Designing a nanobody against the ribonuclease P protein component

The surface this nanobody covers is made of two helical stretches, the edge of a strand and the loops beside them, and it mixes aromatic, aliphatic and charged side chains. It belongs to the protein component of ribonuclease P from Campylobacterota. All structures and outcomes here are computed predictions, and none has been tested by experiment.

Target sequence: MSGIKGDQIDEVYRKGRKFRSPYFTLFYLPHREGLHVSPVVSKKIAKKAVVRNLIKRRLRHLGRLYFSDGKIVVVAKRDLSGVEFQKLEEEFKKIVTKID

Starting nanobody: QVQLVESGGGLVQAGGSLRLSCAASGSTIGGSPVGWYRQAPGKQRELVATIFARNPTDYADSVKGRFTISRDNAKNTVYLQMNSLKPEDTAVYYCRHRLVTDYGTYSYWGQGTQVTVSS

Residues are numbered sequentially along each chain, without an antibody numbering scheme. At the start, the binder's CDR2 lies against target L65 to S68 and K93, CDR1 touches target S68 and V96, and CDR3 reaches from the target's Y28 to R32 segment across to its V96 to D100 segment. Each round mutates the parent sequence, meaning the best design so far.

Round 1. A53G, in CDR2: a far worse predicted binder. In the parent, the alanine rests against target Y66, F67 and S68, whereas the glycine variant cannot be placed on the target with confidence. Glycine removes the methyl group and frees the backbone, so the loop probably loses both packing and shape.

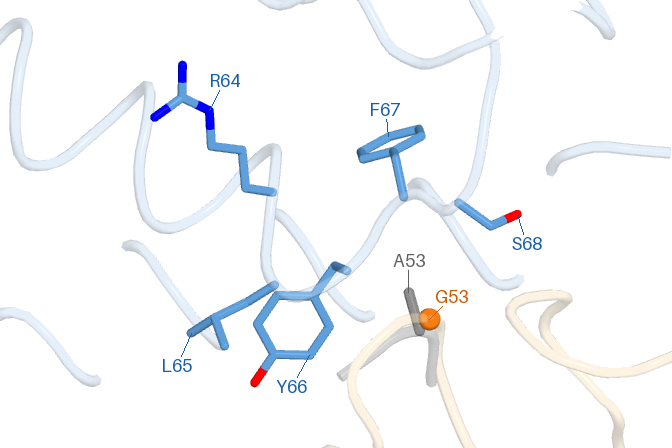
A53G beside target R64 to S68, with the old side chain in gray, the new one in orange and target residues in blue. Dashes in these pictures mark polar contacts in a single prediction; the discussion ignores those that don't recur across predictions.

Round 2. In the T105Q variant, the bond with the target is predicted to be weaker than in the parent sequence. This CDR3 threonine sits among target Y28, P30, I99 and D100, and with glutamine no reliable binding pose emerges. A longer, more flexible polar side chain seems ill suited to this largely nonpolar niche.

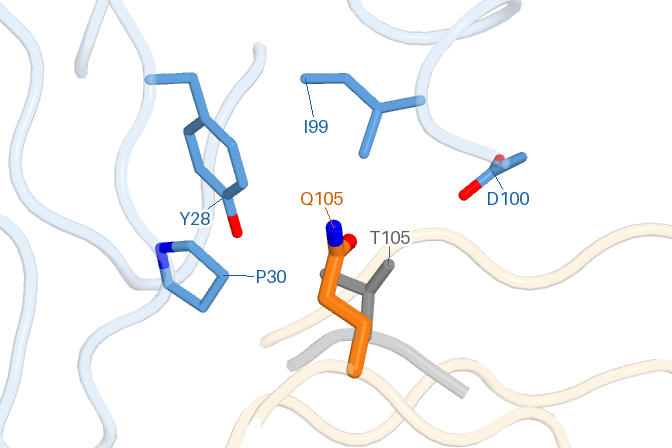
T105Q with target Y28, P30, I99 and D100.

Round 3. When R54L is modeled, the stability of the complex is essentially unaffected. The CDR2 arginine touches target L65 and shares a backbone hydrogen bond with it. Leucine preserves both interactions and also reaches target R64, while binder A53 gains a backbone bond to target L65. The additions bring no clear benefit, and the arginine's charge appears dispensable. The parent keeps R54.

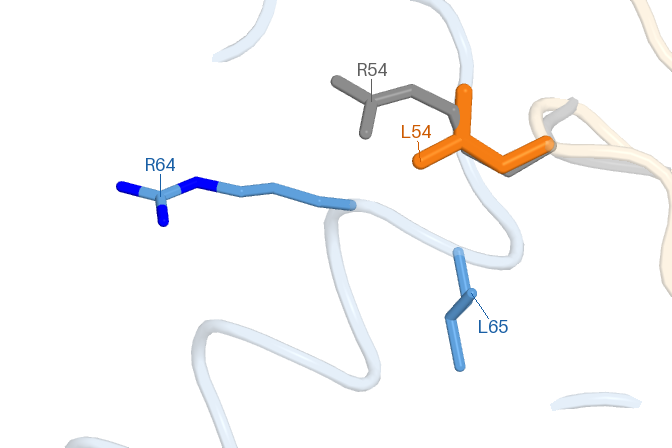
R54L with target R64 and L65.

Round 4. After R98W, the binder is predicted to hold the target more tightly than the parent sequence does. The CDR3 arginine hydrogen-bonds to the backbone of target V96, T97 and I99 and lies against I99 and D100. Tryptophan retains the bond to I99 and leans on T97. Elsewhere, binder G31 loses its bond to target S68, and binder A53 its contact with target Y66. A rigid ring that covers surface and still donates a hydrogen bond may outweigh these losses. R98W is carried forward.

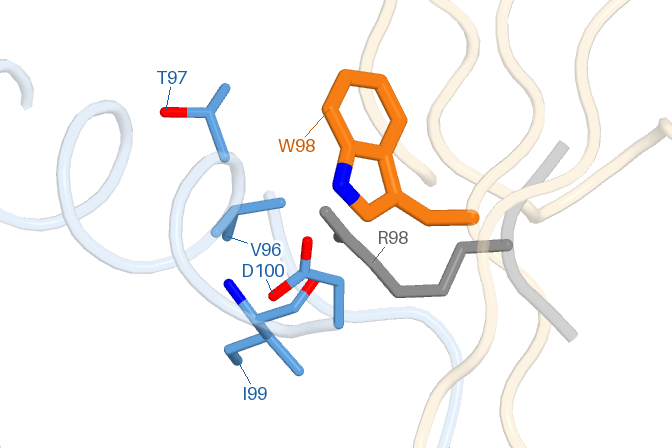
R98W with target V96, T97, I99 and D100.

Round 5. Relative to the parent sequence, D102N seems to leave predicted complex formation unchanged. Aspartate and asparagine at this CDR3 position both hydrogen-bond to the backbone of target R32, and asparagine also packs against that residue. The interaction apparently needs no negative charge. The parent keeps D102.

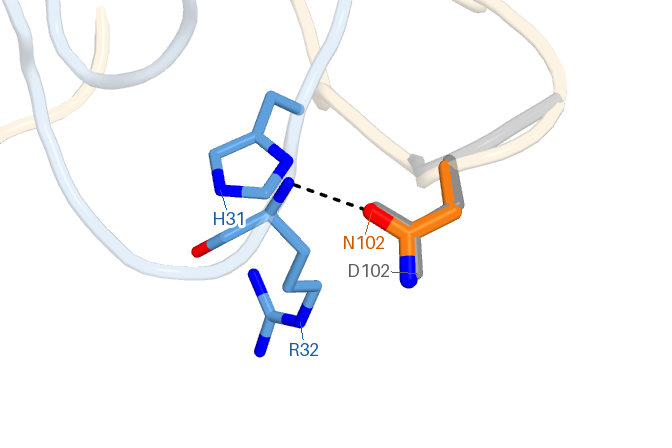
D102N with target H31 and R32.

Round 6. P33E, in CDR1: a much poorer binder, by prediction. Proline sits against target V96, but the glutamate variant has no dependable placement. A likely reason is the cost of stripping water from a carboxylate to set it beside a nonpolar side chain.

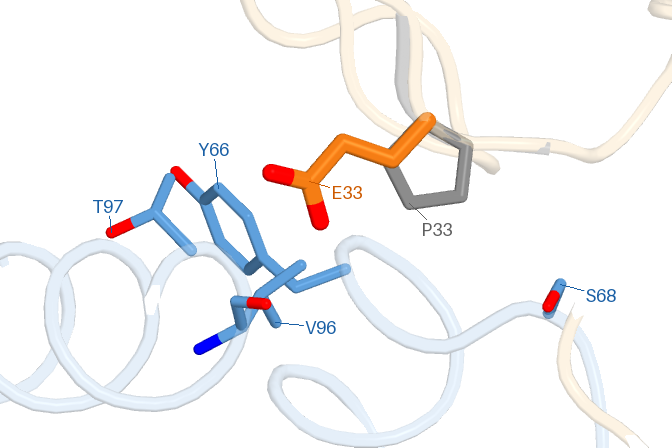
P33E, laid onto the parent's pose, with target Y66, S68, V96 and T97.

Round 7. In the R54W variant, the computed association with the target is far weaker than in the parent sequence. Arginine's packing and backbone bond with target L65 give way to an uncertain pose. Since leucine is tolerated here, the lost charge is an unlikely cause. More plausibly, the broad, rigid indole does not fit where the two backbones meet.

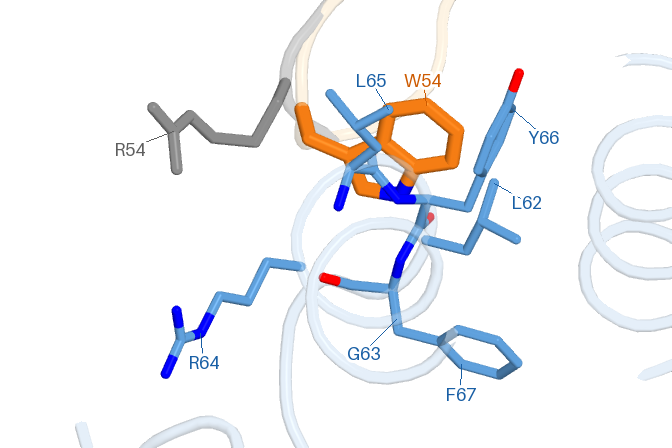
R54W, laid onto the parent's pose, with target L62 to F67.

Round 8. When L99I is modeled, the complex is about as stable as before. Neither leucine nor isoleucine at this CDR3 position makes lasting contact with the target, which may be why exchanging the isomers matters little. The parent keeps L99.

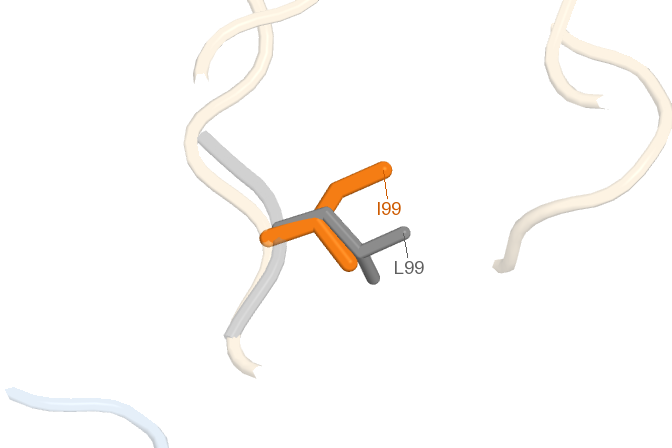
L99I in the binder, with no target residue near enough to be drawn.

Round 9. After T105V, the binder is expected to grip the target more tightly than the parent sequence does. In the current parent, threonine touches target Y28, I99 and D100 and hydrogen-bonds to the D100 backbone. Valine gives up that bond, keeps the packing and adds target P30. It has nearly the same shape, with a methyl in place of the hydroxyl, so the niche appears to value nonpolar contact above the hydrogen bond. T105V joins the parent sequence.

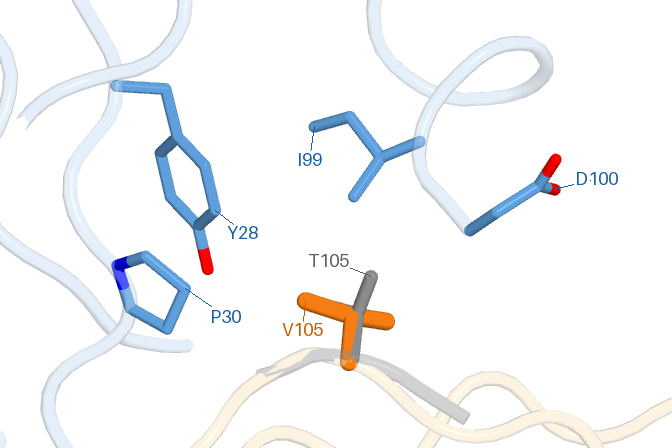
T105V with target Y28, P30, I99 and D100.

Round 10. Relative to the parent sequence, P33V+R96K is predicted to favor complex formation. In CDR1, valine rests on target V96 as proline does, and in CDR3, lysine preserves the arginine's salt bridge to target D100. The contacts that change lie elsewhere. Binder A53 gains a backbone hydrogen bond with target Y66, binder S107 bonds to target D100, and binder W98 trades its bond to target I99 for packing on target D100. This suggests a small resettling of the interface, though neither mutation can be credited alone. Both are carried forward.

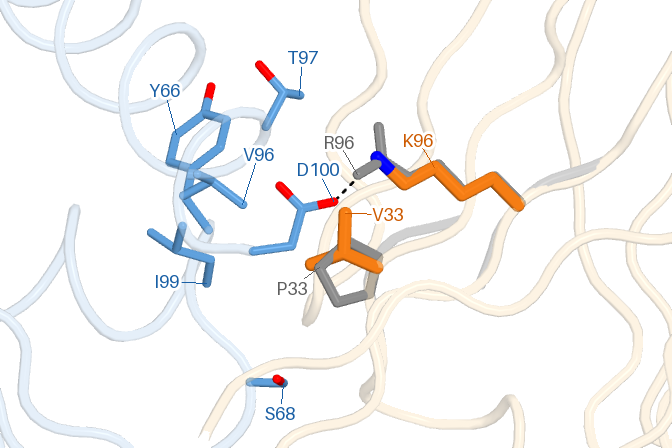
P33V+R96K with target Y66, S68, V96, T97, I99 and D100.

Round 11. V105N: a worse binder in the model. Asparagine keeps valine's contacts with target Y28, P30, I99 and D100 and adds a hydrogen bond to Y28. Binder A53, however, loses its bond to target Y66, and binder W98 leaves target D100 to bond with target I99 again. As with threonine, a hydrogen bond does not seem to repay the cost of a polar group here.

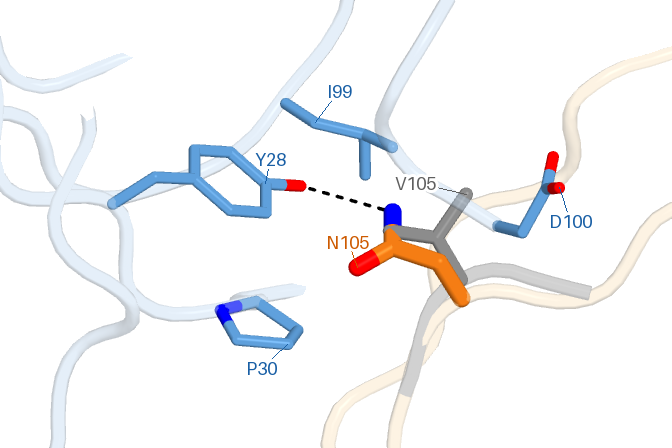
V105N with target Y28, P30, I99 and D100.

Round 12. In the V105L variant, predicted binding is far weaker than in the parent sequence. Leucine still touches target P30 and I99 but loses Y28 and D100, and the bond between binder A53 and target Y66 disappears. Being nonpolar is evidently not enough. Leucine is longer and branches farther from the backbone, so it probably cannot seat itself as valine does.

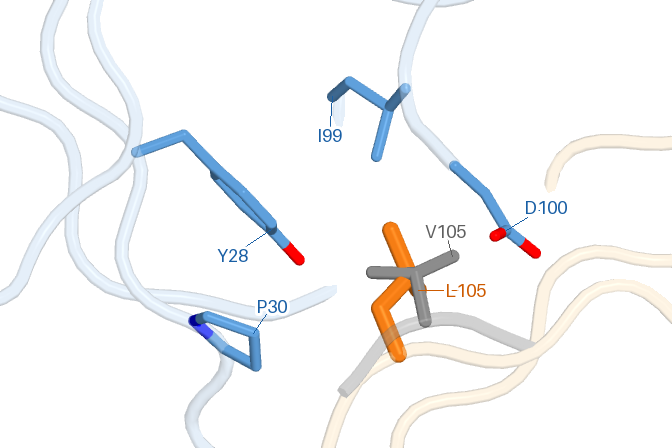
V105L with target Y28, P30, I99 and D100.

Round 13. When F52G is modeled, the complex is greatly destabilized. The CDR2 phenylalanine spans target Y66, K93, V96 and T97, and without it the binder finds no convincing pose. The ring likely serves as a hydrophobic anchor between the two helical stretches, a space that glycine leaves empty.

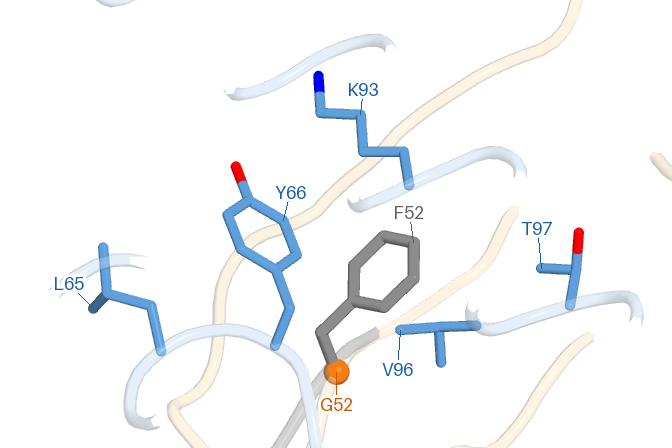
F52G, laid onto the parent's pose, with target L65, Y66, K93, V96 and T97.

Round 14. After V105W, the binder is predicted to hold the target far more loosely than the parent sequence does. Tryptophan contacts target Y28, P30 and I99 and hydrogen-bonds to Y28, but it loses target D100. Binder A53 and W98 change contacts just as they do with V105N. The ring is probably too large for the niche and shifts the neighboring interface.

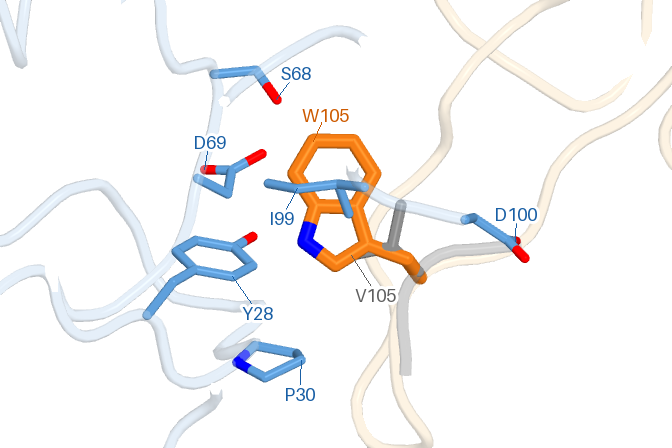
V105W with target Y28, P30, S68, D69, I99 and D100.

Round 15. Relative to the parent sequence, V100M strongly disfavors the modeled complex. This CDR3 valine lies against target P30 and D69, while methionine keeps only D69. Binder V105 also loses target P30, binder A53 loses its bond to target Y66, and binder W98 swaps packing on target D100 for a bond to target I99. The longer chain may lift CDR3 away from the target's proline.

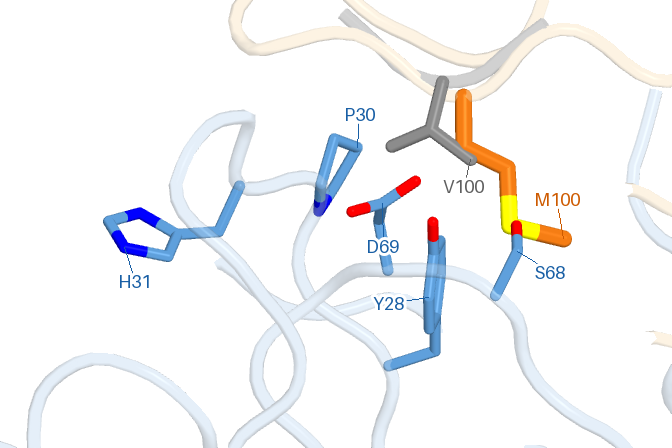
V100M with target Y28, P30, H31, S68 and D69.

Round 16. P56Y, in CDR2: a weaker predicted binder. Tyrosine touches target L65 and Y66 just as proline does, and binder S107 gains packing on target D100. However, binder F52 loses target T97, and binder A53 loses both its bond to target Y66 and its contact with target F67. Proline's compact, constrained ring may help hold the rest of CDR2 in place.

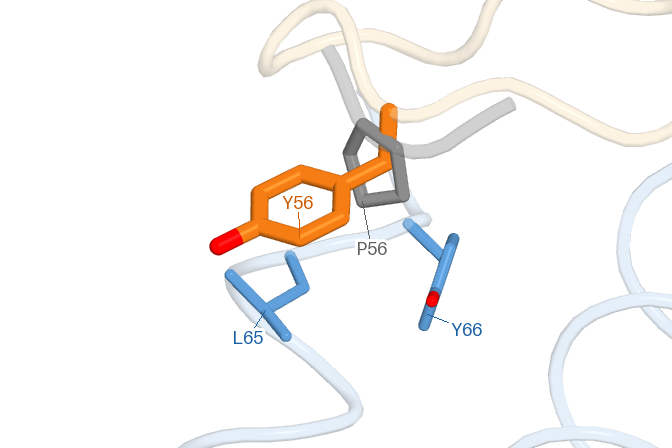
P56Y with target L65 and Y66.

Round 17. In the T57W variant, the bond with the target is computed to be much weaker than in the parent sequence. This CDR2 threonine only grazes target K93, yet with tryptophan the pose becomes unreliable. So faint a contact does not explain the loss, although the bulky ring might distort the loop.

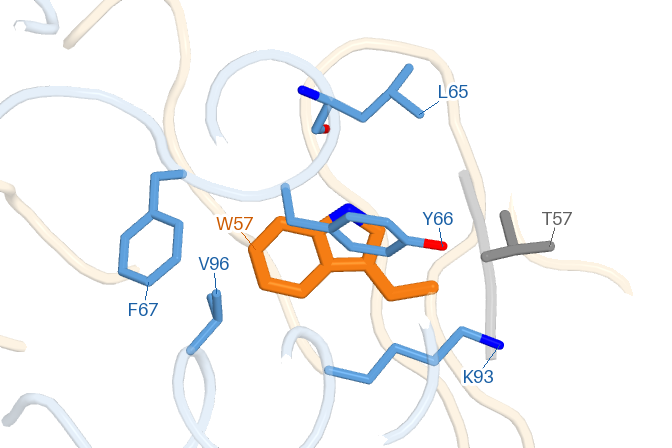
T57W, laid onto the parent's pose, with target L65, Y66, F67, K93 and V96.

The best design overall is P33V+R96K+R98W+T105V. It is predicted to bind far better than the starting nanobody, and its interface is modeled with confidence.

Final sequence: QVQLVESGGGLVQAGGSLRLSCAASGSTIGGSVVGWYRQAPGKQRELVATIFARNPTDYADSVKGRFTISRDNAKNTVYLQMNSLKPEDTAVYYCKHWLVTDYGVYSYWGQGTQVTVSS

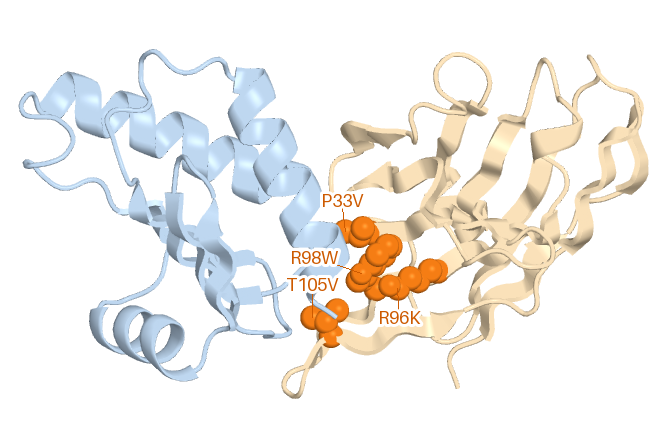
The whole final complex, with the target in pale blue, the binder in pale orange and the side chains that differ from the start as orange spheres.

On this target, the predictions favor close-fitting nonpolar side chains supported by backbone hydrogen bonds. In CDR2, that means an aromatic F52 between target Y66 and V96, a small A53 and a compact P56, with the backbone of binder residues 53 and 54 paired to target Y66 and L65. Binder position 54 accepts arginine or leucine. In CDR1, position 33 suits a small nonpolar residue against target V96.

In CDR3, the predictions favor tryptophan at 98 against target T97 and D100, and short, branched valines at 100 and 105 around target P30. Polar contacts complete the modeled interface: binder K96 and S107 engage target D100, binder D58, never varied, forms a salt bridge with target K93, and either aspartate or asparagine at binder 102 bonds to the backbone of target R32.

In the binder, the predictions disfavor glycine at 52 or 53, glutamate at 33, large aromatic rings at 54, 56 or 57, methionine at 100, and residues larger or more polar than valine at 105, even when they offer a new hydrogen bond.